Interviewer: The target is a regulatory protein from Pseudomonadota, possibly a single domain of it: MRYSPEALMAFVETVSCGSFSAAARRLRKSQSTISTAIAHLEADLGFSLFDRSSRQPVLTEEGKRVLSYVQAILSASDRLDEVALTLSGETEARLTFVLSDTLHPDSLEELMVAV

The starting binder is a nanobody, numbered sequentially along its chain: QVQLQESGGGLVMTGGSLRLSCAVSGRTYTVFGMAWFRQAPGKEREFVSGMLFYNGNTYSADSVKDRFTISRDKTKNTVYLQMNSLKPEDTAVYYCAAANKVYDTVPEMVGNIDYWGQGTQVTVSS

Co-folded model of the target and the binder:
Amino acid sequence: MRYSPEALMAFVETVSCGSFSAAARRLRKSQSTISTAIAHLEADLGFSLFDRSSRQPVLTEEGKRVLSYVQAILSASDRLDEVALTLSGETEARLTFVLSDTLHPDSLEELMVAV
Amino acid sequence: QVQLQESGGGLVMTGGSLRLSCAVSGRTYTVFGMAWFRQAPGKEREFVSGMLFYNGNTYSADSVKDRFTISRDKTKNTVYLQMNSLKPEDTAVYYCAAANKVYDTVPEMVGNIDYWGQGTQVTVSS
Repeated sequence: MRYSPEALMAFVETVSCGSFSAAARRLRKSQSTISTAIAHLEADLGFSLFDRSSRQPVLTEEGKRVLSYVQAILSASDRLDEVALTLSGETEARLTFVLSDTLHPDSLEELMVAV
Repeated sequence: QVQLQESGGGLVMTGGSLRLSCAVSGRTYTVFGMAWFRQAPGKEREFVSGMLFYNGNTYSADSVKDRFTISRDKTKNTVYLQMNSLKPEDTAVYYCAAANKVYDTVPEMVGNIDYWGQGTQVTVSS
């Protein structure tokens, strides 16, 4: 993927929080780390996401337009994490079930379960 | 997925104050604005107050703009409605609502709500 996940999150959190400093606090990073990550993302995209000409940075029209695409990437990543957690829990439950069966005298067949 | 949970409702006397809270959980980075609505018995649900997160702009219905204030803790996923000088006509179920897109104005956002809370009862007695 051409874009850093950390930079994508920094962008979306800054829009959601309404400031770089609030996003930095929510992400437990320094404000300079957030600002630098977004600047690198802007360089990779080839346009600015925030207009910094005023004291408070302003979300650009380009930033508004790309926001839904960045949300979709991050949502897909969150869905992957959810599925992975579910599958890890299913594997642990299956191993527990196999061990429970092997503790009974009549559970001698097929003890080796490939995961 | 985003969940909204209201709290702070209850019974209050005319002229009293109450502060509603809306806790946002789940994929909170997908929420870019929030609003409060209310529905009195036998009436249509109506807009109360809203906020755009990216610029902090707020907008409130004329009936409440001098008495109700929407606010947010930017570091927490919580939005508040401070209700002052309460009147019996403010009696309603109050709903928290959220949008997953950036809009230029609160009225535009209000027409495009994506998530709703379950509601909290506010009762203003004489």

How does it sit?

Designer: Every structure and effect here comes from a computer prediction, not a measurement. The binder's CDR1 lies across target helices, around Met9, Val12, Ser16 and Gln71, and reaches acidic Asp78 and Glu82. CDR2 and CDR3 meet at target Leu59 and Lys64, while the framework touches the stretch from Ser16 to Arg26.

Interviewer: Binder Tyr54, in CDR2, rests against target Leu59 and Lys64. What does p.Tyr54Arg do?

Designer: Computed binding goes down. Arginine loses that packing and brings a positive charge near target Lys64, which probably repels it.

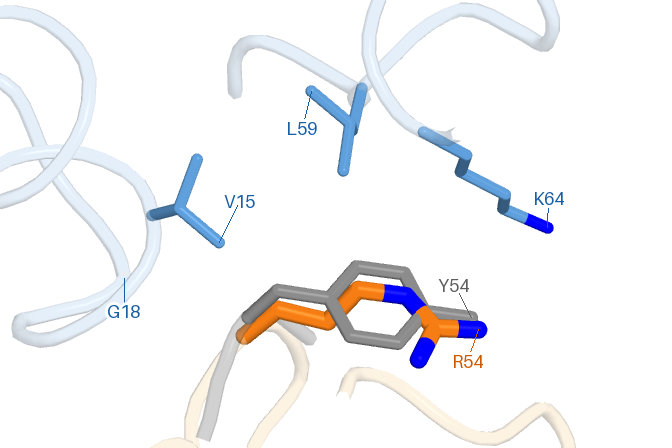
The p.Tyr54Arg edit, with the old side chain gray, the new one orange, and target residues including Leu59 and Lys64 blue. Throughout, dashed lines are the polar contacts of just the one model drawn; a bond that most other predictions lack is treated as absent in the text.

Interviewer: In CDR3, Val102 touches target Leu59, Lys64 and Leu67. How about p.Val102Tyr?

Designer: Predicted binding is essentially unchanged. Tyrosine keeps the same partners, so the site seems to accept extra bulk without rewarding it. Valine stays.

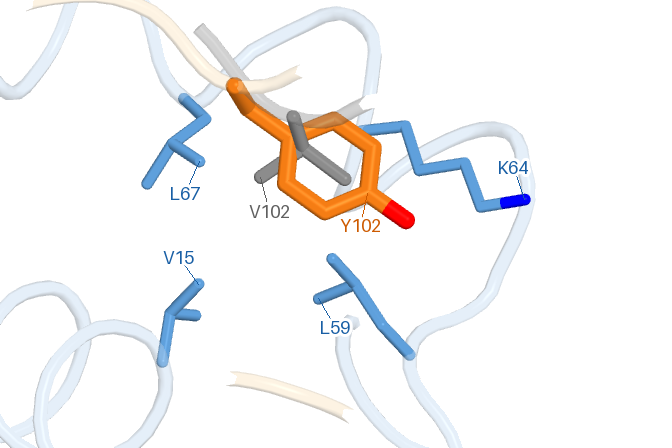
The p.Val102Tyr edit beside target Leu59, Lys64 and Leu67.

Interviewer: Tyr29 in CDR1 lies against target Met9, Val12 and Leu74 and hydrogen-bonds to Asp78. And p.Tyr29Ser?

Designer: That variant is a poorer predicted binder. Serine only grazes the target, and is probably too short to cover the hydrophobic patch or reach the aspartate.

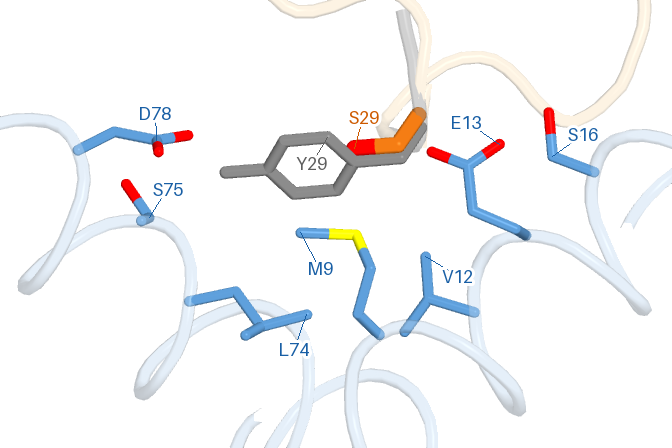
The p.Tyr29Ser edit with target Met9, Val12, Leu74 and Asp78.

Interviewer: What if p.Tyr29Lys replaces that same ring?

Designer: Computed binding drops sharply. The model finds no reliable placement for the binder, so contacts cannot explain the result. The starting design remains the current lead.

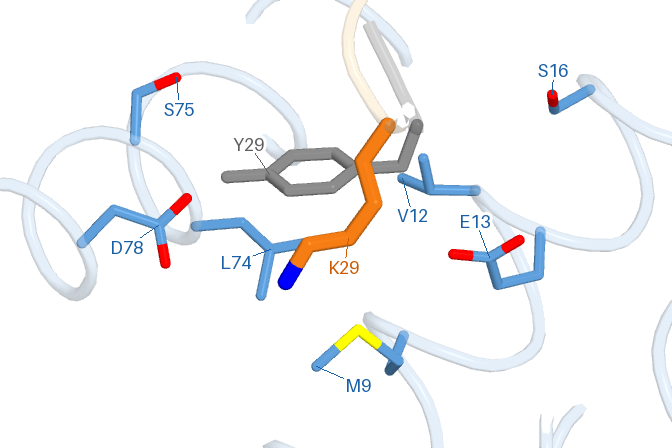
The p.Tyr29Lys edit with target Met9, Val12, Leu74 and Asp78.

Interviewer: And p.Tyr54Lys, at the tyrosine touching target Leu59 and Lys64?

Designer: Predicted binding is greatly reduced. Charge repulsion and loss of the ring would fit the arginine result, but the pose is too uncertain to show either.

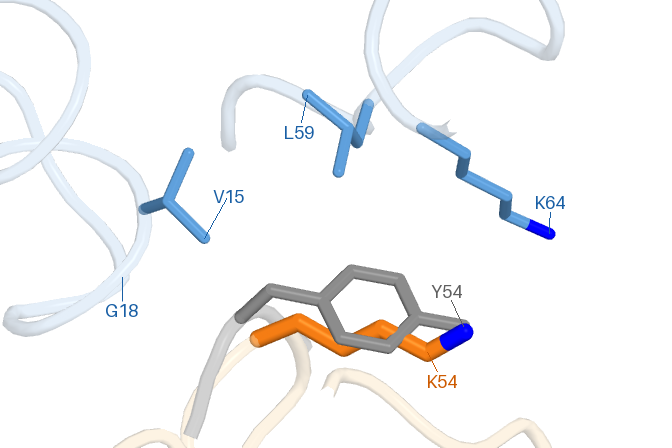
The p.Tyr54Lys edit with target Leu59 and Lys64.

Interviewer: Thr30 in CDR1 makes a backbone hydrogen bond to target Gln71. What happens with p.Thr30Trp?

Designer: The modelled interface improves greatly. Tryptophan trades that bond for packing against target Gln71 and Ser75, and its broad ring probably covers helix surface that threonine leaves exposed. This variant becomes the current lead.

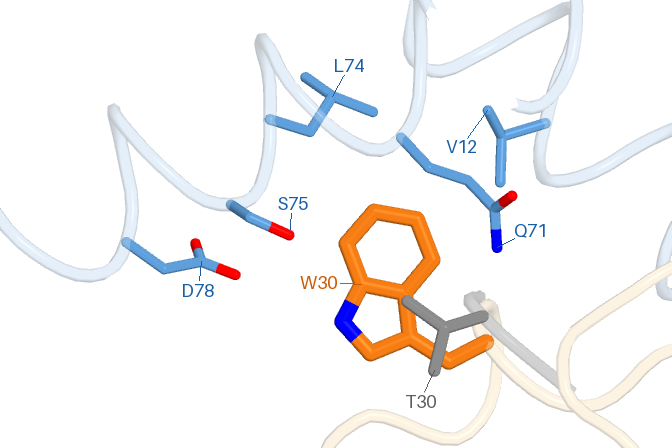
The p.Thr30Trp edit beside target Gln71, Leu74 and Ser75.

Interviewer: Binder Tyr54 now hydrogen-bonds to target Lys64, besides its earlier packing. What about p.Tyr54Val?

Designer: It is predicted to be harmful. Valine keeps only target Leu59, apparently lacking the reach for Lys64, and binder Val102 loses touch with target Leu67.

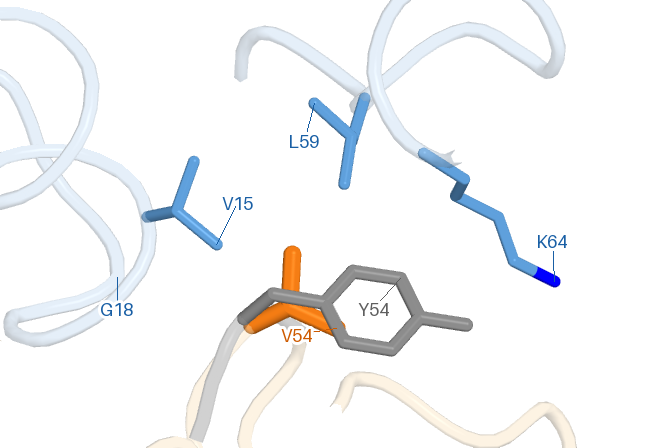
The p.Tyr54Val edit near target Leu59 and Lys64.

Interviewer: Asn100 in CDR3 has a backbone hydrogen bond to target Gln71. How does p.Asn100Ser fare?

Designer: Computed binding goes down. Serine preserves the bond, so the contacts leave this loss unexplained.

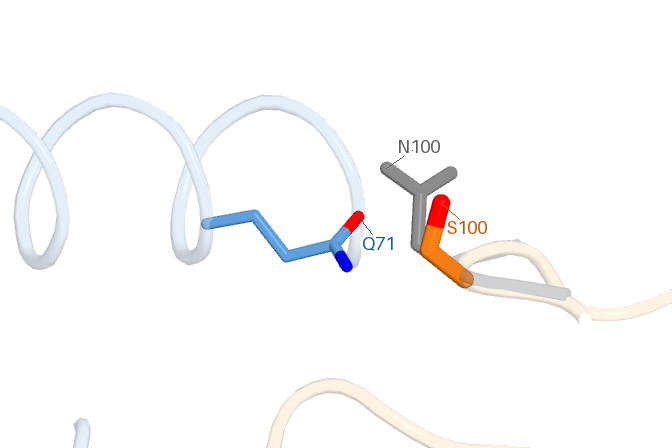
The p.Asn100Ser edit beside target Gln71.

Interviewer: Arg27 in CDR1 leans on target Asp78 and forms a salt bridge with it. What follows from p.Arg27Tyr?

Designer: Predicted binding stays about level. Tyrosine finds no lasting contact. Binder Trp30 picks up target Met9 and Glu13 as binder Tyr29 releases them and Val12, a rearrangement that may offset the lost bridge. The edit is not kept.

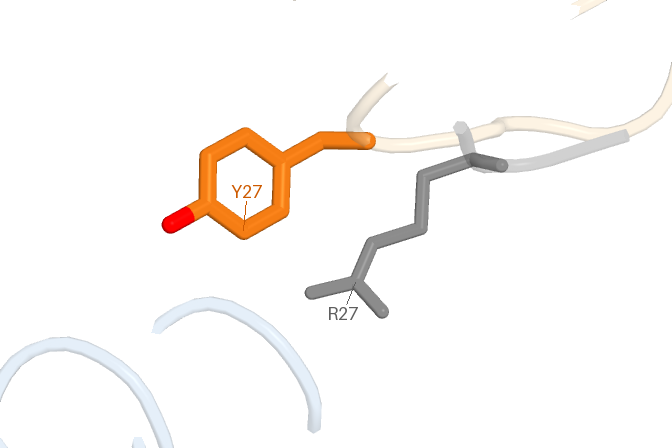
The p.Arg27Tyr edit, with the old binder laid onto the new pose and no target residue near enough to draw.

Interviewer: And p.Arg27Asn, at that same salt-bridging arginine?

Designer: It is predicted to be harmless, with no gain, so arginine stays. Asparagine merely brushes target Glu82, again suggesting that a bridge from this position is dispensable.

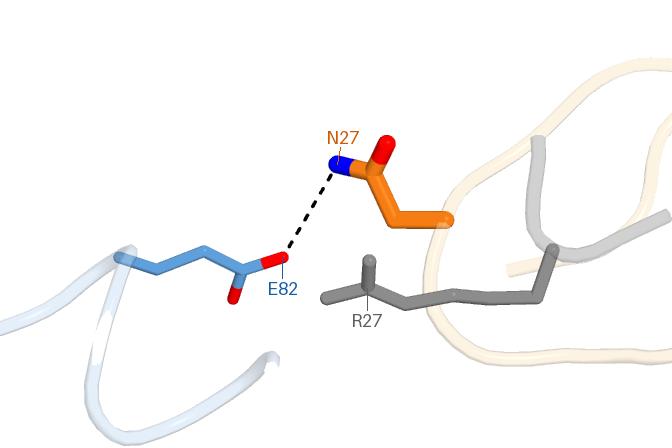
The p.Arg27Asn edit near target Glu82, with the old binder laid onto the new pose.

Interviewer: Binder Tyr54 spans target Leu59 and the positively charged Lys64. What does p.Tyr54Glu give?

Designer: A much poorer predicted binder. Glutamate touches target Leu59 and hydrogen-bonds to its backbone, but forms no salt bridge with Lys64. Binder Val102 also loses that lysine. An opposite charge apparently cannot stand in for the ring.

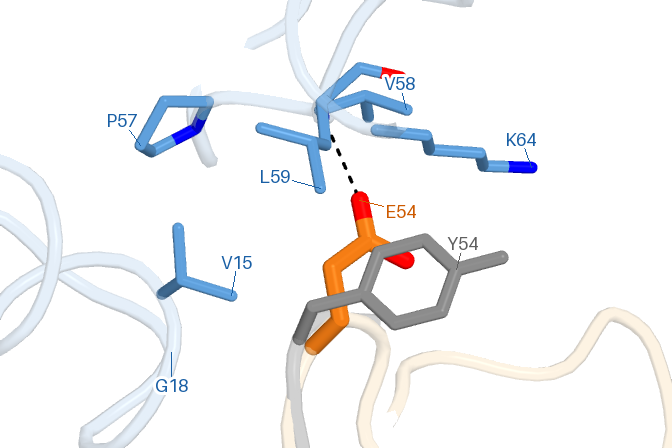
The p.Tyr54Glu edit with target Val58, Leu59 and Lys64.

Interviewer: What about p.Tyr54Met, facing those same two target residues?

Designer: The modelled interface deteriorates. Methionine nestles against target Val15, Gly18, Phe50, Pro57 and Leu59 but leaves Lys64, as does binder Val102. Holding that lysine seems to matter more than gathering hydrophobic neighbours.

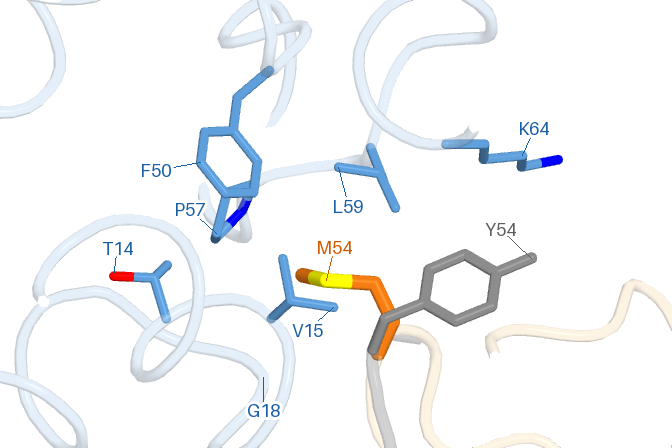
The p.Tyr54Met edit among target Val15, Phe50, Pro57, Leu59 and Lys64.

Interviewer: Binder Val102 still meets target Leu59, Lys64 and Leu67. How does p.Val102Pro do?

Designer: Computed binding falls steeply. Proline retains only target Leu67, and binder Tyr54 loses its hydrogen bond to target Lys64. Since tyrosine is tolerated here, proline's constraint on the backbone is a likely cause.

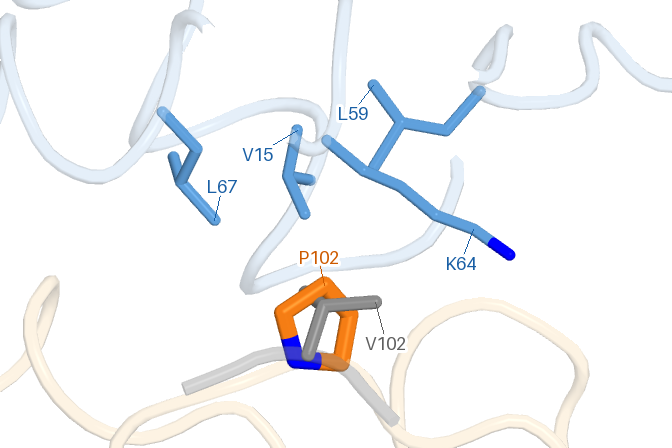
The p.Val102Pro edit beside target Leu59, Lys64 and Leu67.

Interviewer: Thr28 in CDR1 only skims target Ser16 and Arg26. What is the effect of p.Thr28Arg?

Designer: Predicted binding is improved. Arginine lies against target Met9 and Asp78, taking over the Asp78 salt bridge from binder Arg27. Binder Trp30 replaces Tyr29 on target Met9 and gains a hydrogen bond to Glu13. The benefit may come from both the charge pairing and the resettled loop. This edit joins Trp30 in the current lead.

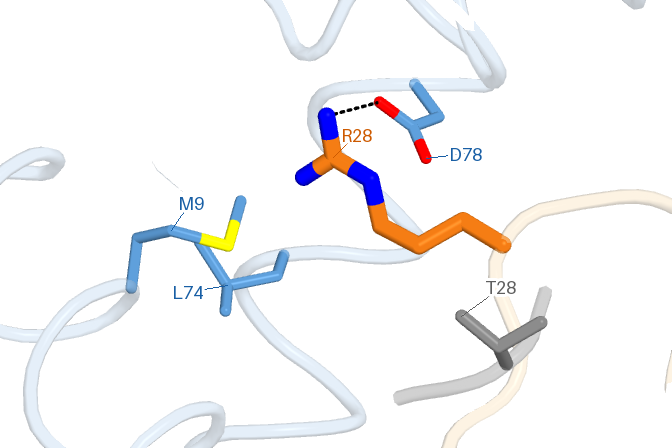
The p.Thr28Arg edit near target Met9, Leu74 and Asp78, with the old binder laid onto the new pose.

Interviewer: Phe32 in CDR1 sits among target Val12, Val15, Ser16, Leu67 and Gln71. And p.Phe32Ile?

Designer: Predicted binding is reduced. Isoleucine loses target Val12 and Gln71, probably because it fills less of the site than the ring. The bridge to target Asp78 also shifts back from binder Arg28 to Arg27.

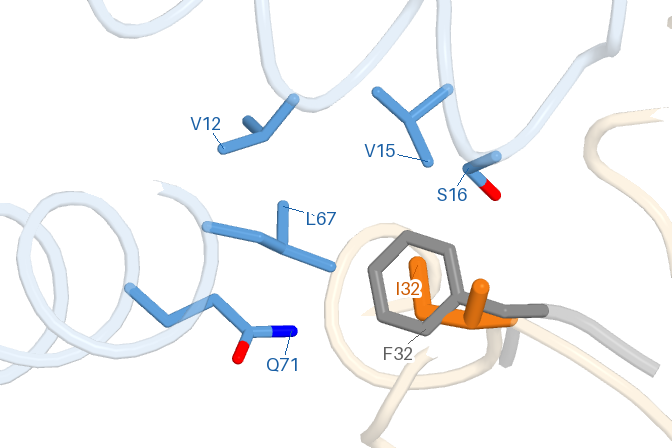
The p.Phe32Ile edit among target Val12, Val15, Ser16, Leu67 and Gln71.

Interviewer: Its neighbour Val31 makes a backbone hydrogen bond to target Ser16. What about p.Val31Ile?

Designer: Computed binding hardly moves. The bond persists, presumably because it does not depend on the side chain. Valine stays.

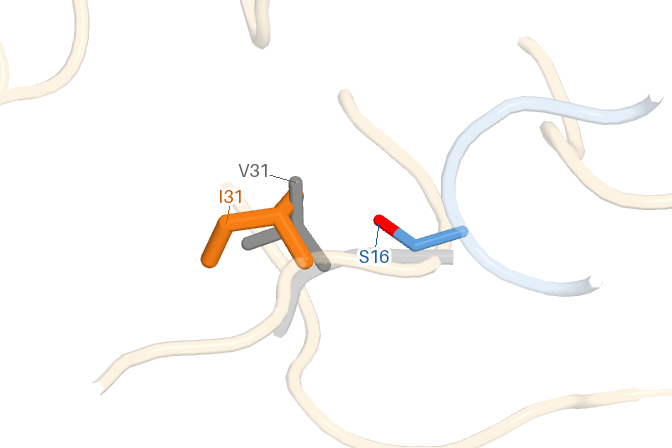
The p.Val31Ile edit beside target Ser16.

Interviewer: Which design comes out best overall?

Designer: The p.Thr28Arg/p.Thr30Trp variant, a far better predicted binder than the start, with a confidently modelled interface: QVQLQESGGGLVMTGGSLRLSCAVSGRRYWVFGMAWFRQAPGKEREFVSGMLFYNGNTYSADSVKDRFTISRDKTKNTVYLQMNSLKPEDTAVYYCAAANKVYDTVPEMVGNIDYWGQGTQVTVSS

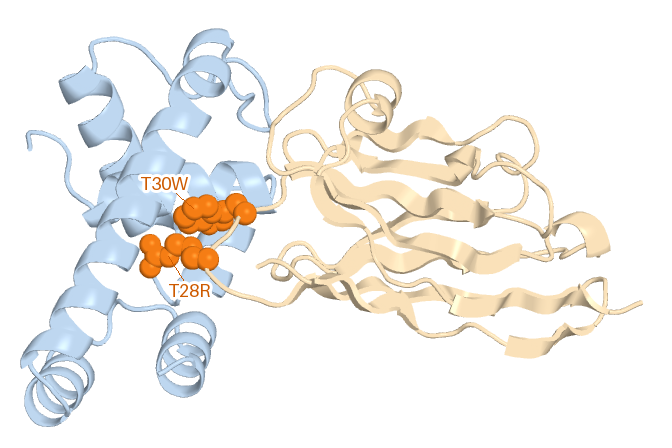
The whole final complex, with the target pale blue, the binder pale orange, and the side chains of p.Thr28Arg/p.Thr30Trp as orange spheres.

Interviewer: So what does this target want from a binder?

Designer: The predictions favor aromatic rings on its helices: binder Trp30 over target Met9, Val12, Gln71 and Leu74, and binder Phe32 around target Val15 and Leu67. They also favor an arginine at binder position 28 to pair with target Asp78. At target Leu59 and Lys64, they prefer binder Tyr54, which both packs and hydrogen-bonds, alongside valine or tyrosine at 102.

They disfavor charged or aliphatic replacements at binder position 54, proline at 102, isoleucine at 32 and serine at 100. Binder Tyr29 matters in the starting design, although Trp30 occupies its patch in the final model. Positions 27 and 31 tolerate the edits tried, with no predicted gain.